Nanobody substitutions against a bacterial nucleotidyltransferase domain protein

Target sequence: MPIAKDKKDYVNKIMDEIVGSMRRIFGDDLRQVILFGSYARGEEEVYSDMDVMVLVNLRDAELCKYNNVLAEVMTDISVKYGVLPAIIDKNYEQFYHWLPVLPFYRNVKNEGIEFYAS

Starting nanobody (VHH): QVQLQESGGGLVQPGGSLRLSCAASGRTDDSYRAGWFRQAPGKGREFVASINWLAGVTDYTDSVKGRFTISRDNAKNTMYLQMNNLKPEDTATYYCARREDGGSRNRPEDYEHWGQGTQVTVSS

A model of the two together, with the target as the first chain:
């Protein structure tokens, strides 16, 4: 692997590509894309997942229809960049509704880095 | 720019079937939603069916569910509408349309590109 000038630049490049894919797939239903977990904290290791929360204006029951295309995005990113993306899609309003009471959602909000908001 | 051409319309008796095709030429971006709309005389264009080109997710207006099937062939840049058990109220000019992103709204104003239309007439 060539020496990167800045690991932050490498992560930002990957996230820009993920955001581009989410915008193509979801169009104006896309509300927010958040990097969280070890990559957001700068604590990632070789085996760390690149955790990405994708918030959309679709009900959770409808989101399962997108599982295959999201898996394709994760595979393409993994092959191209050698990372382990883990994309989690959720309904935007439900995420913010449960944010005050669910520790996982609070962690995403508190430590996450926002790469897209509409 | 993309150009859309419908085909497959015609005259059919109630209960019959037709298959509409919409060939796209020009820009061949896979990240969009494609759909069928129809317009009866004196009425506005109404949504019939749509498909998210990249994800394959479909949507249908209630009156055609179970009778019409939208599909696409990515290799041919062609969308289809299989229309079964046709009824007189299905009589209309059918338009294919494309919006430039995969968003889920299906109003005519959400779609930027339109074909010229093909007539479907269901008559006893």
């Amino acid at each position: 692997m060539p020496i990167a000038k800045d690991k932050k630049d490498y992560v930002n490049k990957i996230m820009d590509e993920i955001v581009g894919s989410m915008r193509r797939i979801f169009g104006d239903d896309l509300r927010q894309v958040i990097l969280f977990g070890s990559y957001a904290r700068g604590e990632e290791e070789v085996y760390s997942d690149m955790d990405v929360m994708v918030l959309v204006n679709l009900r959770d029951a409808e989101l399962c229809k997108y599982n295959n295309v999201l898996a394709e995005v994760m595979t393409d990113i993994s092959v191209k960049y050698g990372v382990l993306p883990a994309i989690i899609d959720k309904n935007y309003e439900q995420f913010y509704h449960w944010l005050p009471v669910l520790p996982f959602y609070r962690n995403v909000k508190n430590e996450g880095i926002e790469f897209y908001a509409s | 720019q993309v150009q859309l051409q419908e085909s497959g319309g015609g005259l059919v008796q109630p209960g019959g079937s037709l298959r509409l095709s919409c060939a796209a030429s020009g820009r061949t971006d896979d990240s969009y939603r494609a759909g069928w709309f129809r317009q009866a005389p004196g009425k506005g264009r109404e949504f019939v069916a749509s498909i998210n080109w990249l994800a394959g997710v479909t949507d249908y207006t209630d009156s055609v569910k179970g009778r019409f099937t939208i599909s696409r062939d990515n290799a041919k840049n062609t969308m289809y509408l299989q229309m079964n058990n046709l009824k007189p109220e299905d009589t209309a000019t059918y338009y294919c349309a494309r919006r430039e992103d995969g968003g889920s709204r299906n109003r005519p104003e959400d779609y930027e590109h339109w074909g010229q239309g093909t007539q479907v007439t269901v008559s006893s």

Residues were numbered sequentially along each chain, without an antibody numbering scheme. The site on the target comprised a helical stretch from Arg23 to Phe26, the loop after it (Gly27, Asp28 and Asp29), loop residue Leu58, and a second helical patch of Lys65, Tyr66 and Val69. The nanobody's CDR1 lay by target Arg24, CDR2 covered Ile25 and the second patch, and CDR3 ran along the acidic loop. All structures and changes in binding described here came from computation, not experiment. Each mutant was built on and compared with the reference, meaning the best design up to that point.

The first mutant, R33L with G102F, was predicted to be strongly deleterious. Binder Arg33 in CDR1 had only grazed target Tyr66, while Gly102 in CDR3 made a backbone-to-backbone hydrogen bond with target Arg24. The mutant could not be placed reliably on the target. A phenyl ring may not fit where the backbones approach so closely, although the loss of Arg33 could also have mattered.

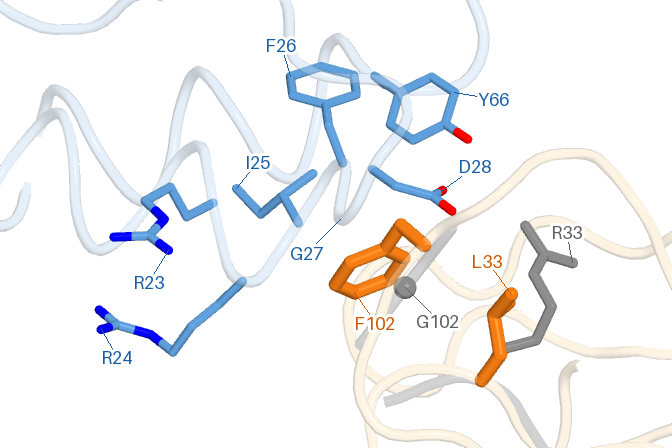
R33L and G102F overlaid on the reference pose near target Arg24 and Tyr66, with old side chains gray, new ones orange and target residues blue. Here and below, any dashes link polar atoms that lie close in one sampled model; the description keeps to bonds found in a majority of the models.

D101T was predicted to be neutral, and the reference was kept. Binder Asp101 packed against target Gly27 and sat close to the like charge of target Asp28. Threonine preserved the packing and removed the charge, so any repulsion there appeared to cost little.

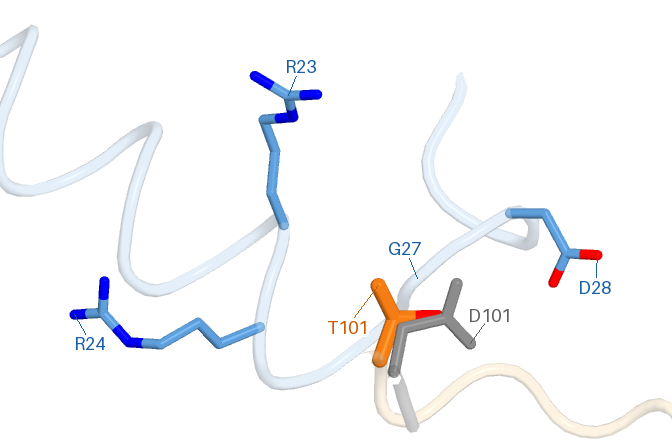
D101T beside target Gly27 and Asp28.

The pair L54N and R99Y scored far below the reference. Binder Leu54 in CDR2 had rested on target Ile25, and Arg99 in CDR3 had formed a salt bridge with target Asp28. No dependable pose emerged. Asparagine is a poor partner for a hydrophobic side chain and tyrosine has no positive charge, so either change could have been responsible.

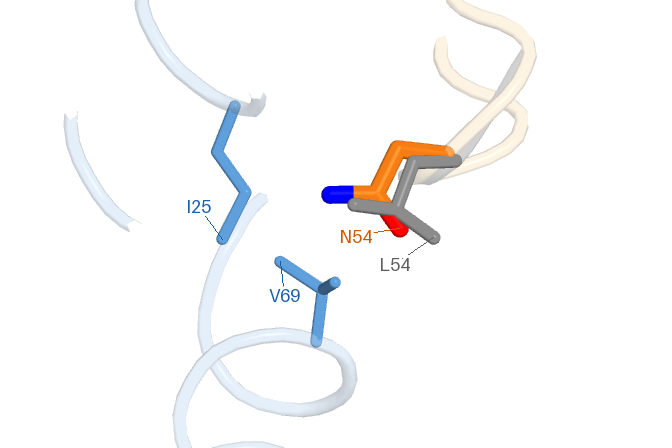
L54N overlaid on the reference pose, with target Ile25 and Val69.

Combining S31W with D101H was expected to reduce affinity. Binder Ser31 in CDR1 had packed against target Arg24, and Asp101 against target Gly27, but the mutant's placement was uncertain. Tryptophan may have been too bulky beside Arg24, though this mutant alone could not separate the two substitutions.

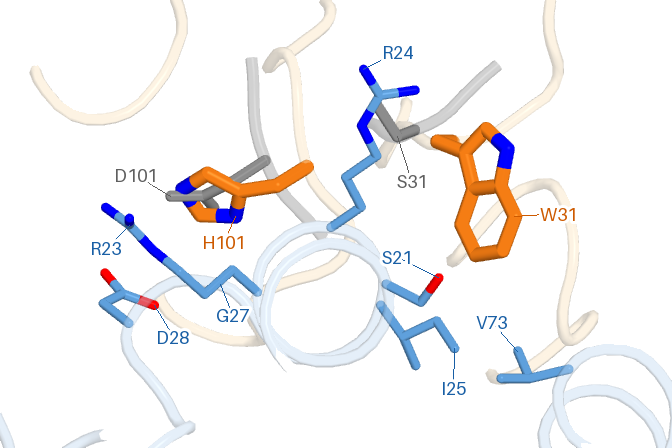
S31W and D101H with target Arg24, Gly27 and Asp28.

R105V was expected to hurt binding badly. Like Arg99, binder Arg105 formed a salt bridge with target Asp28, which a short, uncharged valine cannot do. This single substitution left the model without a credible complex, suggesting that Arg105 was an anchor that Arg99 could not replace.

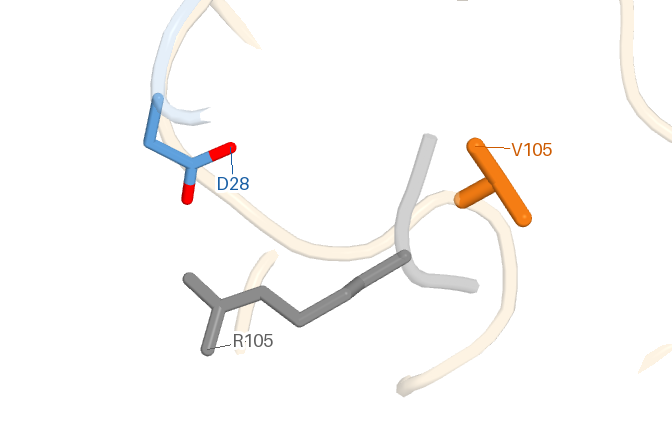
R105V overlaid on the reference pose, with target Asp28.

The N52Y mutant scored below the reference. Binder Asn52 in CDR2 had hydrogen-bonded to the backbone of target Ile25. Tyrosine instead packed against target Ile25, Tyr66 and Val69, and the nanobody adopted a different pose. The added hydrophobic contact apparently did not make up for the lost hydrogen bond and the shift.

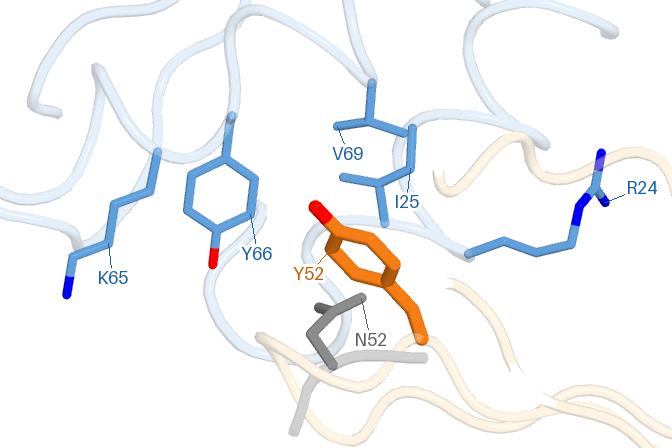
N52Y among target Ile25, Tyr66 and Val69.

G103S was predicted to be deleterious. Binder Gly103 had skimmed the target from Phe26 to Asp29, and serine packed more firmly on Gly27 and Asp28. Elsewhere, binder Tyr32 took over from Ser31 against target Arg24, and the salt bridge from binder Arg99 to target Asp28 disappeared. Even a small side chain here seemed to disturb how CDR3 sat on the acidic loop.

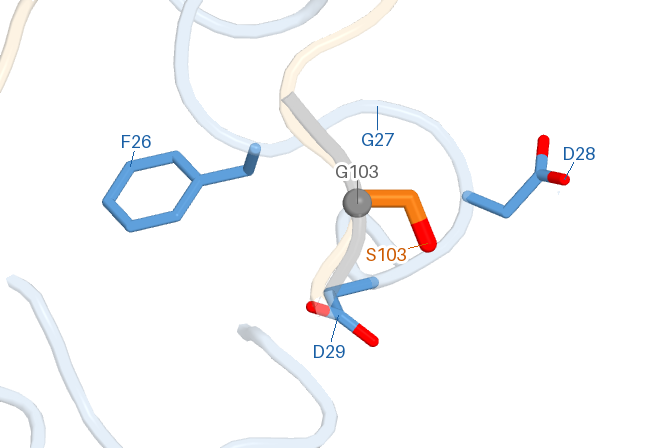
G103S against target Phe26, Gly27, Asp28 and Asp29.

Together, D101H and Y111F were expected to enhance affinity, and this mutant became the reference. Binder His101 kept the packing on target Gly27, added packing on Asp28 and no longer set a negative charge beside it. Position 111 in CDR3 had no persistent target contact as either tyrosine or phenylalanine. Histidine offered the more visible explanation, but an indirect effect of Phe111 could not be excluded. The result also pointed to tryptophan as the likelier problem in the earlier S31W and D101H pair.

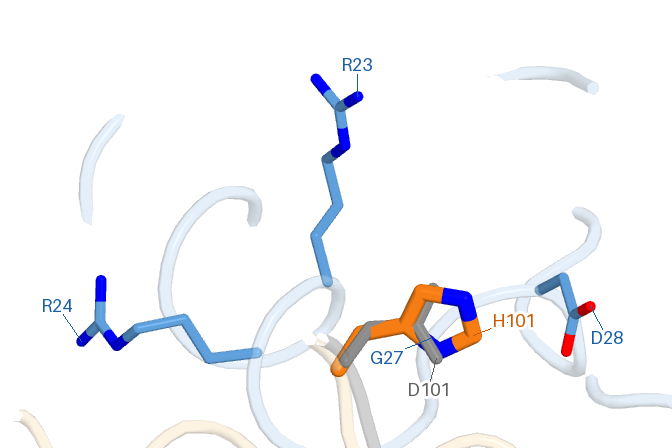
D101H beside target Gly27 and Asp28.

S31G scored far above the reference and was carried forward. Glycine only brushed target Arg24, where serine had packed, but the binder's own Asp29 in CDR1 now formed a salt bridge with that arginine. Binder His101 meanwhile lost its packing on target Asp28. Removing the side chain may have given CDR1 the room or flexibility to bring an acid to Arg24, a reading that also fitted the earlier result with tryptophan.

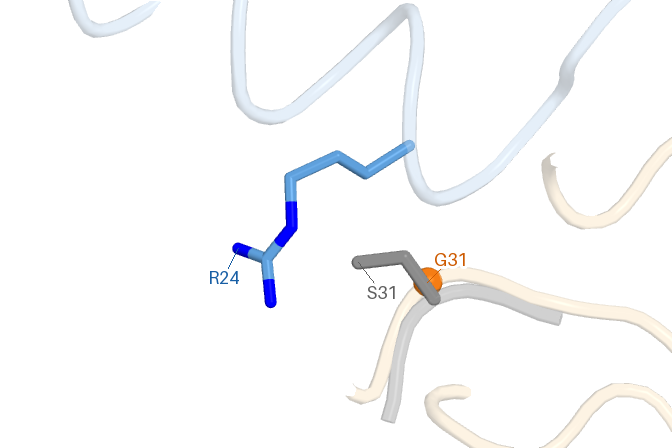
S31G beside target Arg24.

H101D with R105S was expected to reduce affinity sharply. Binder His101 had been packing on target Gly27 and Arg105 pairing with target Asp28, and the mutant had no trustworthy pose. It both removed a positive charge and restored a negative one near Asp28. Given the result with R105V, the missing arginine was the likelier cause.

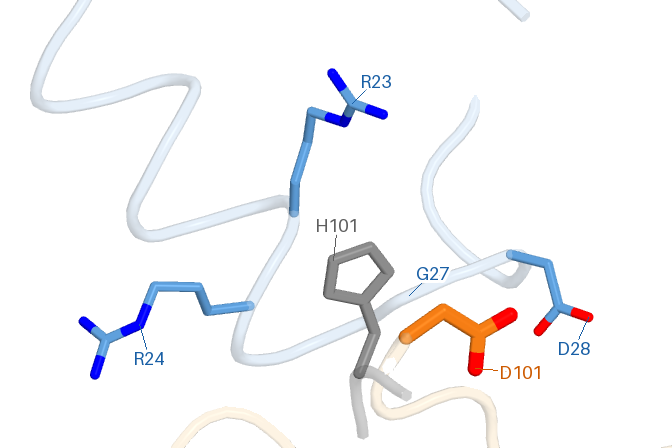
H101D overlaid on the reference pose, with target Gly27 and Asp28.

On its own, L54R was predicted to be highly deleterious. In this reference, binder Leu54 packed against both Arg24 and Ile25 of the target. With arginine, the model found no convincing binding mode. A long, charged side chain was probably ill suited to covering Ile25, and it may also have been repelled by Arg24.

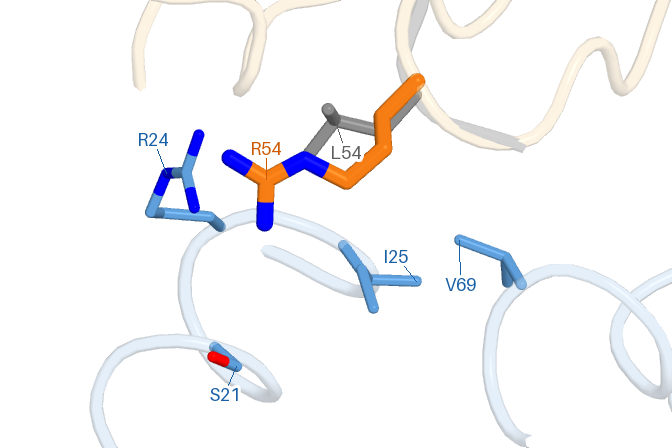
L54R overlaid on the reference pose, with target Arg24, Ile25 and Val69.

The mutant carrying V57I and G103M scored well below the reference, by a large margin. Binder Val57 in CDR2 had packed on target Lys65 and Tyr66, while Gly103 lightly touched the target from Ile25 to Asp29. The new complex could not be modelled with confidence. Valine to isoleucine is a conservative change, and serine had already been unfavorable at 103, so methionine was the stronger suspect.

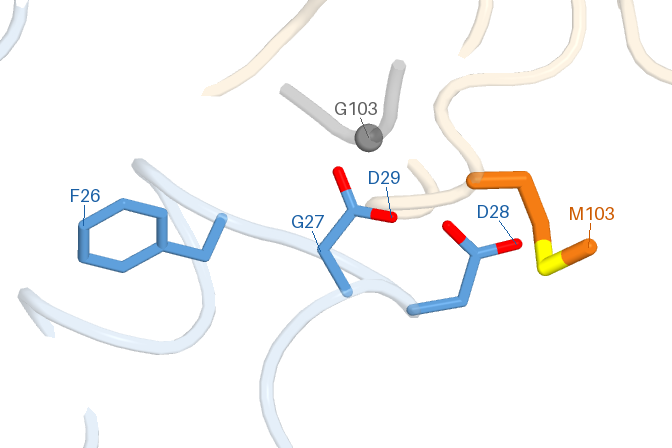
G103M overlaid on the reference pose, with target Phe26 through Asp29.

L54F together with G102I was expected to hurt binding severely. Binder Leu54 had covered target Arg24 and Ile25, and the backbone of Gly102 had bonded to that of Arg24. The mutant did not settle into a reliable pose. Both substitutions added bulk around the same end of the target helix, so crowding was plausible, but it could not be assigned to either one.

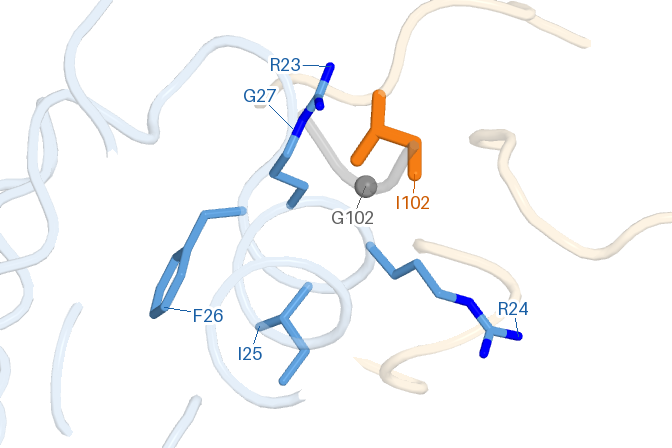
G102I beside target Arg23 through Gly27.

H101D paired with G102S was predicted to be beneficial, and both substitutions entered the reference. Where glycine had bonded to the backbone of target Arg24, binder Ser102 hydrogen-bonded to the backbone at Arg24, Ile25 and Gly27. A small hydroxyl side chain suits the end of a helix, where backbone groups often lack partners. Binder Asp101 kept the packing on target Gly27, and also packed on Asp28 and hydrogen-bonded to its backbone despite their like charges. In CDR1, binder Asp30 replaced binder Asp29 in the salt bridge to target Arg24. The gain could not be divided between the two substitutions.

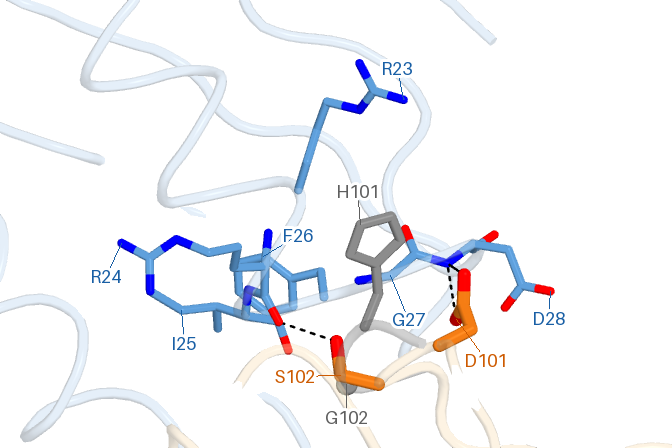
H101D and G102S along target Arg23 through Asp28.

The combination of L54S and G103L was predicted to be very deleterious. Binder Leu54 had packed on target Arg24 and Ile25, and Gly103 had lain lightly along Phe26 to Asp29. No well-defined complex was obtained. Serine presumably gave up hydrophobic cover while leucine crowded the acidic loop, and either would have been consistent with earlier mutants at these positions.

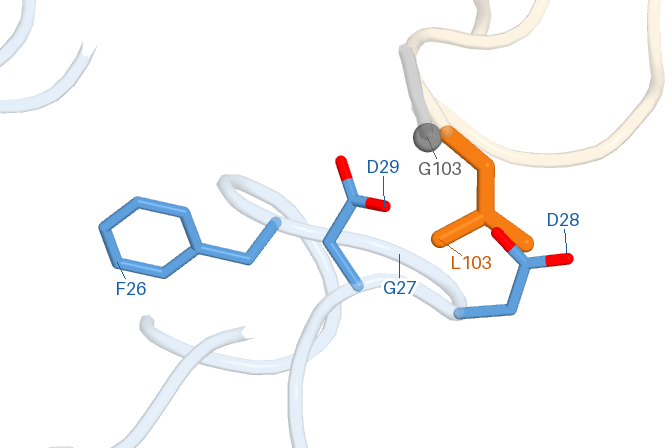
G103L overlaid on the reference pose, with target Phe26 through Asp29.

S104W was expected to reduce affinity greatly. Binder Ser104 had hydrogen-bonded to target Asp29 through both its backbone and its side chain. With tryptophan, the nanobody's position became uncertain. The indole probably could not reproduce the short reach of the hydroxyl, and its bulk may have displaced the backbone as well.

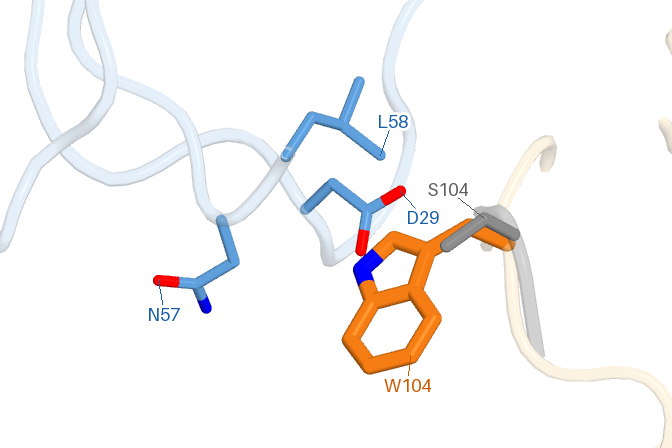
S104W overlaid on the reference pose, with target Asp29, Asn57 and Leu58.

The best design overall was the one obtained with H101D and G102S. It differed from the start by S31G, G102S and Y111F, since position 101 had returned to aspartate. It scored far above the starting nanobody and had a confidently predicted interface.

Final nanobody: QVQLQESGGGLVQPGGSLRLSCAASGRTDDGYRAGWFRQAPGKGREFVASINWLAGVTDYTDSVKGRFTISRDNAKNTMYLQMNNLKPEDTATYYCARREDSGSRNRPEDFEHWGQGTQVTVSS

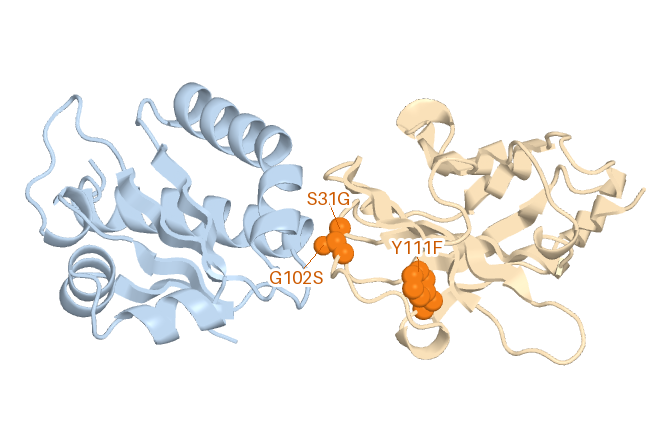
The whole final complex, with the target pale blue, the nanobody pale orange and the side chains that differ from the start shown as orange spheres.

Overall, the predictions favored a binder that complemented the target's charges and hydrogen-bonded to its exposed backbone. Target Asp28 was met by binder Arg99 and Arg105, with the clearer evidence for Arg105, and target Asp29 by the small hydroxyl of Ser104. Target Arg24 was best served by a CDR1 acid, Asp29 or Asp30, with glycine at binder position 31. The backbone around target Ile25 suited compact polar residues, Asn52 and Ser102. Medium or small hydrophobic side chains covered the rest, with Leu54 on target Arg24 and Ile25, Ala55 on Tyr66 and Val69, and Val57 on Lys65 and Tyr66. Binder position 101 was tolerant, accepting aspartate, threonine or histidine.

The changes to avoid, according to the predictions, were removing Arg105, replacing Leu54, adding a side chain at 103, and placing large residues at 52 or 104. Bulk at 31 or 102 and the loss of Arg99 also looked unfavorable, although these were seen only alongside other substitutions.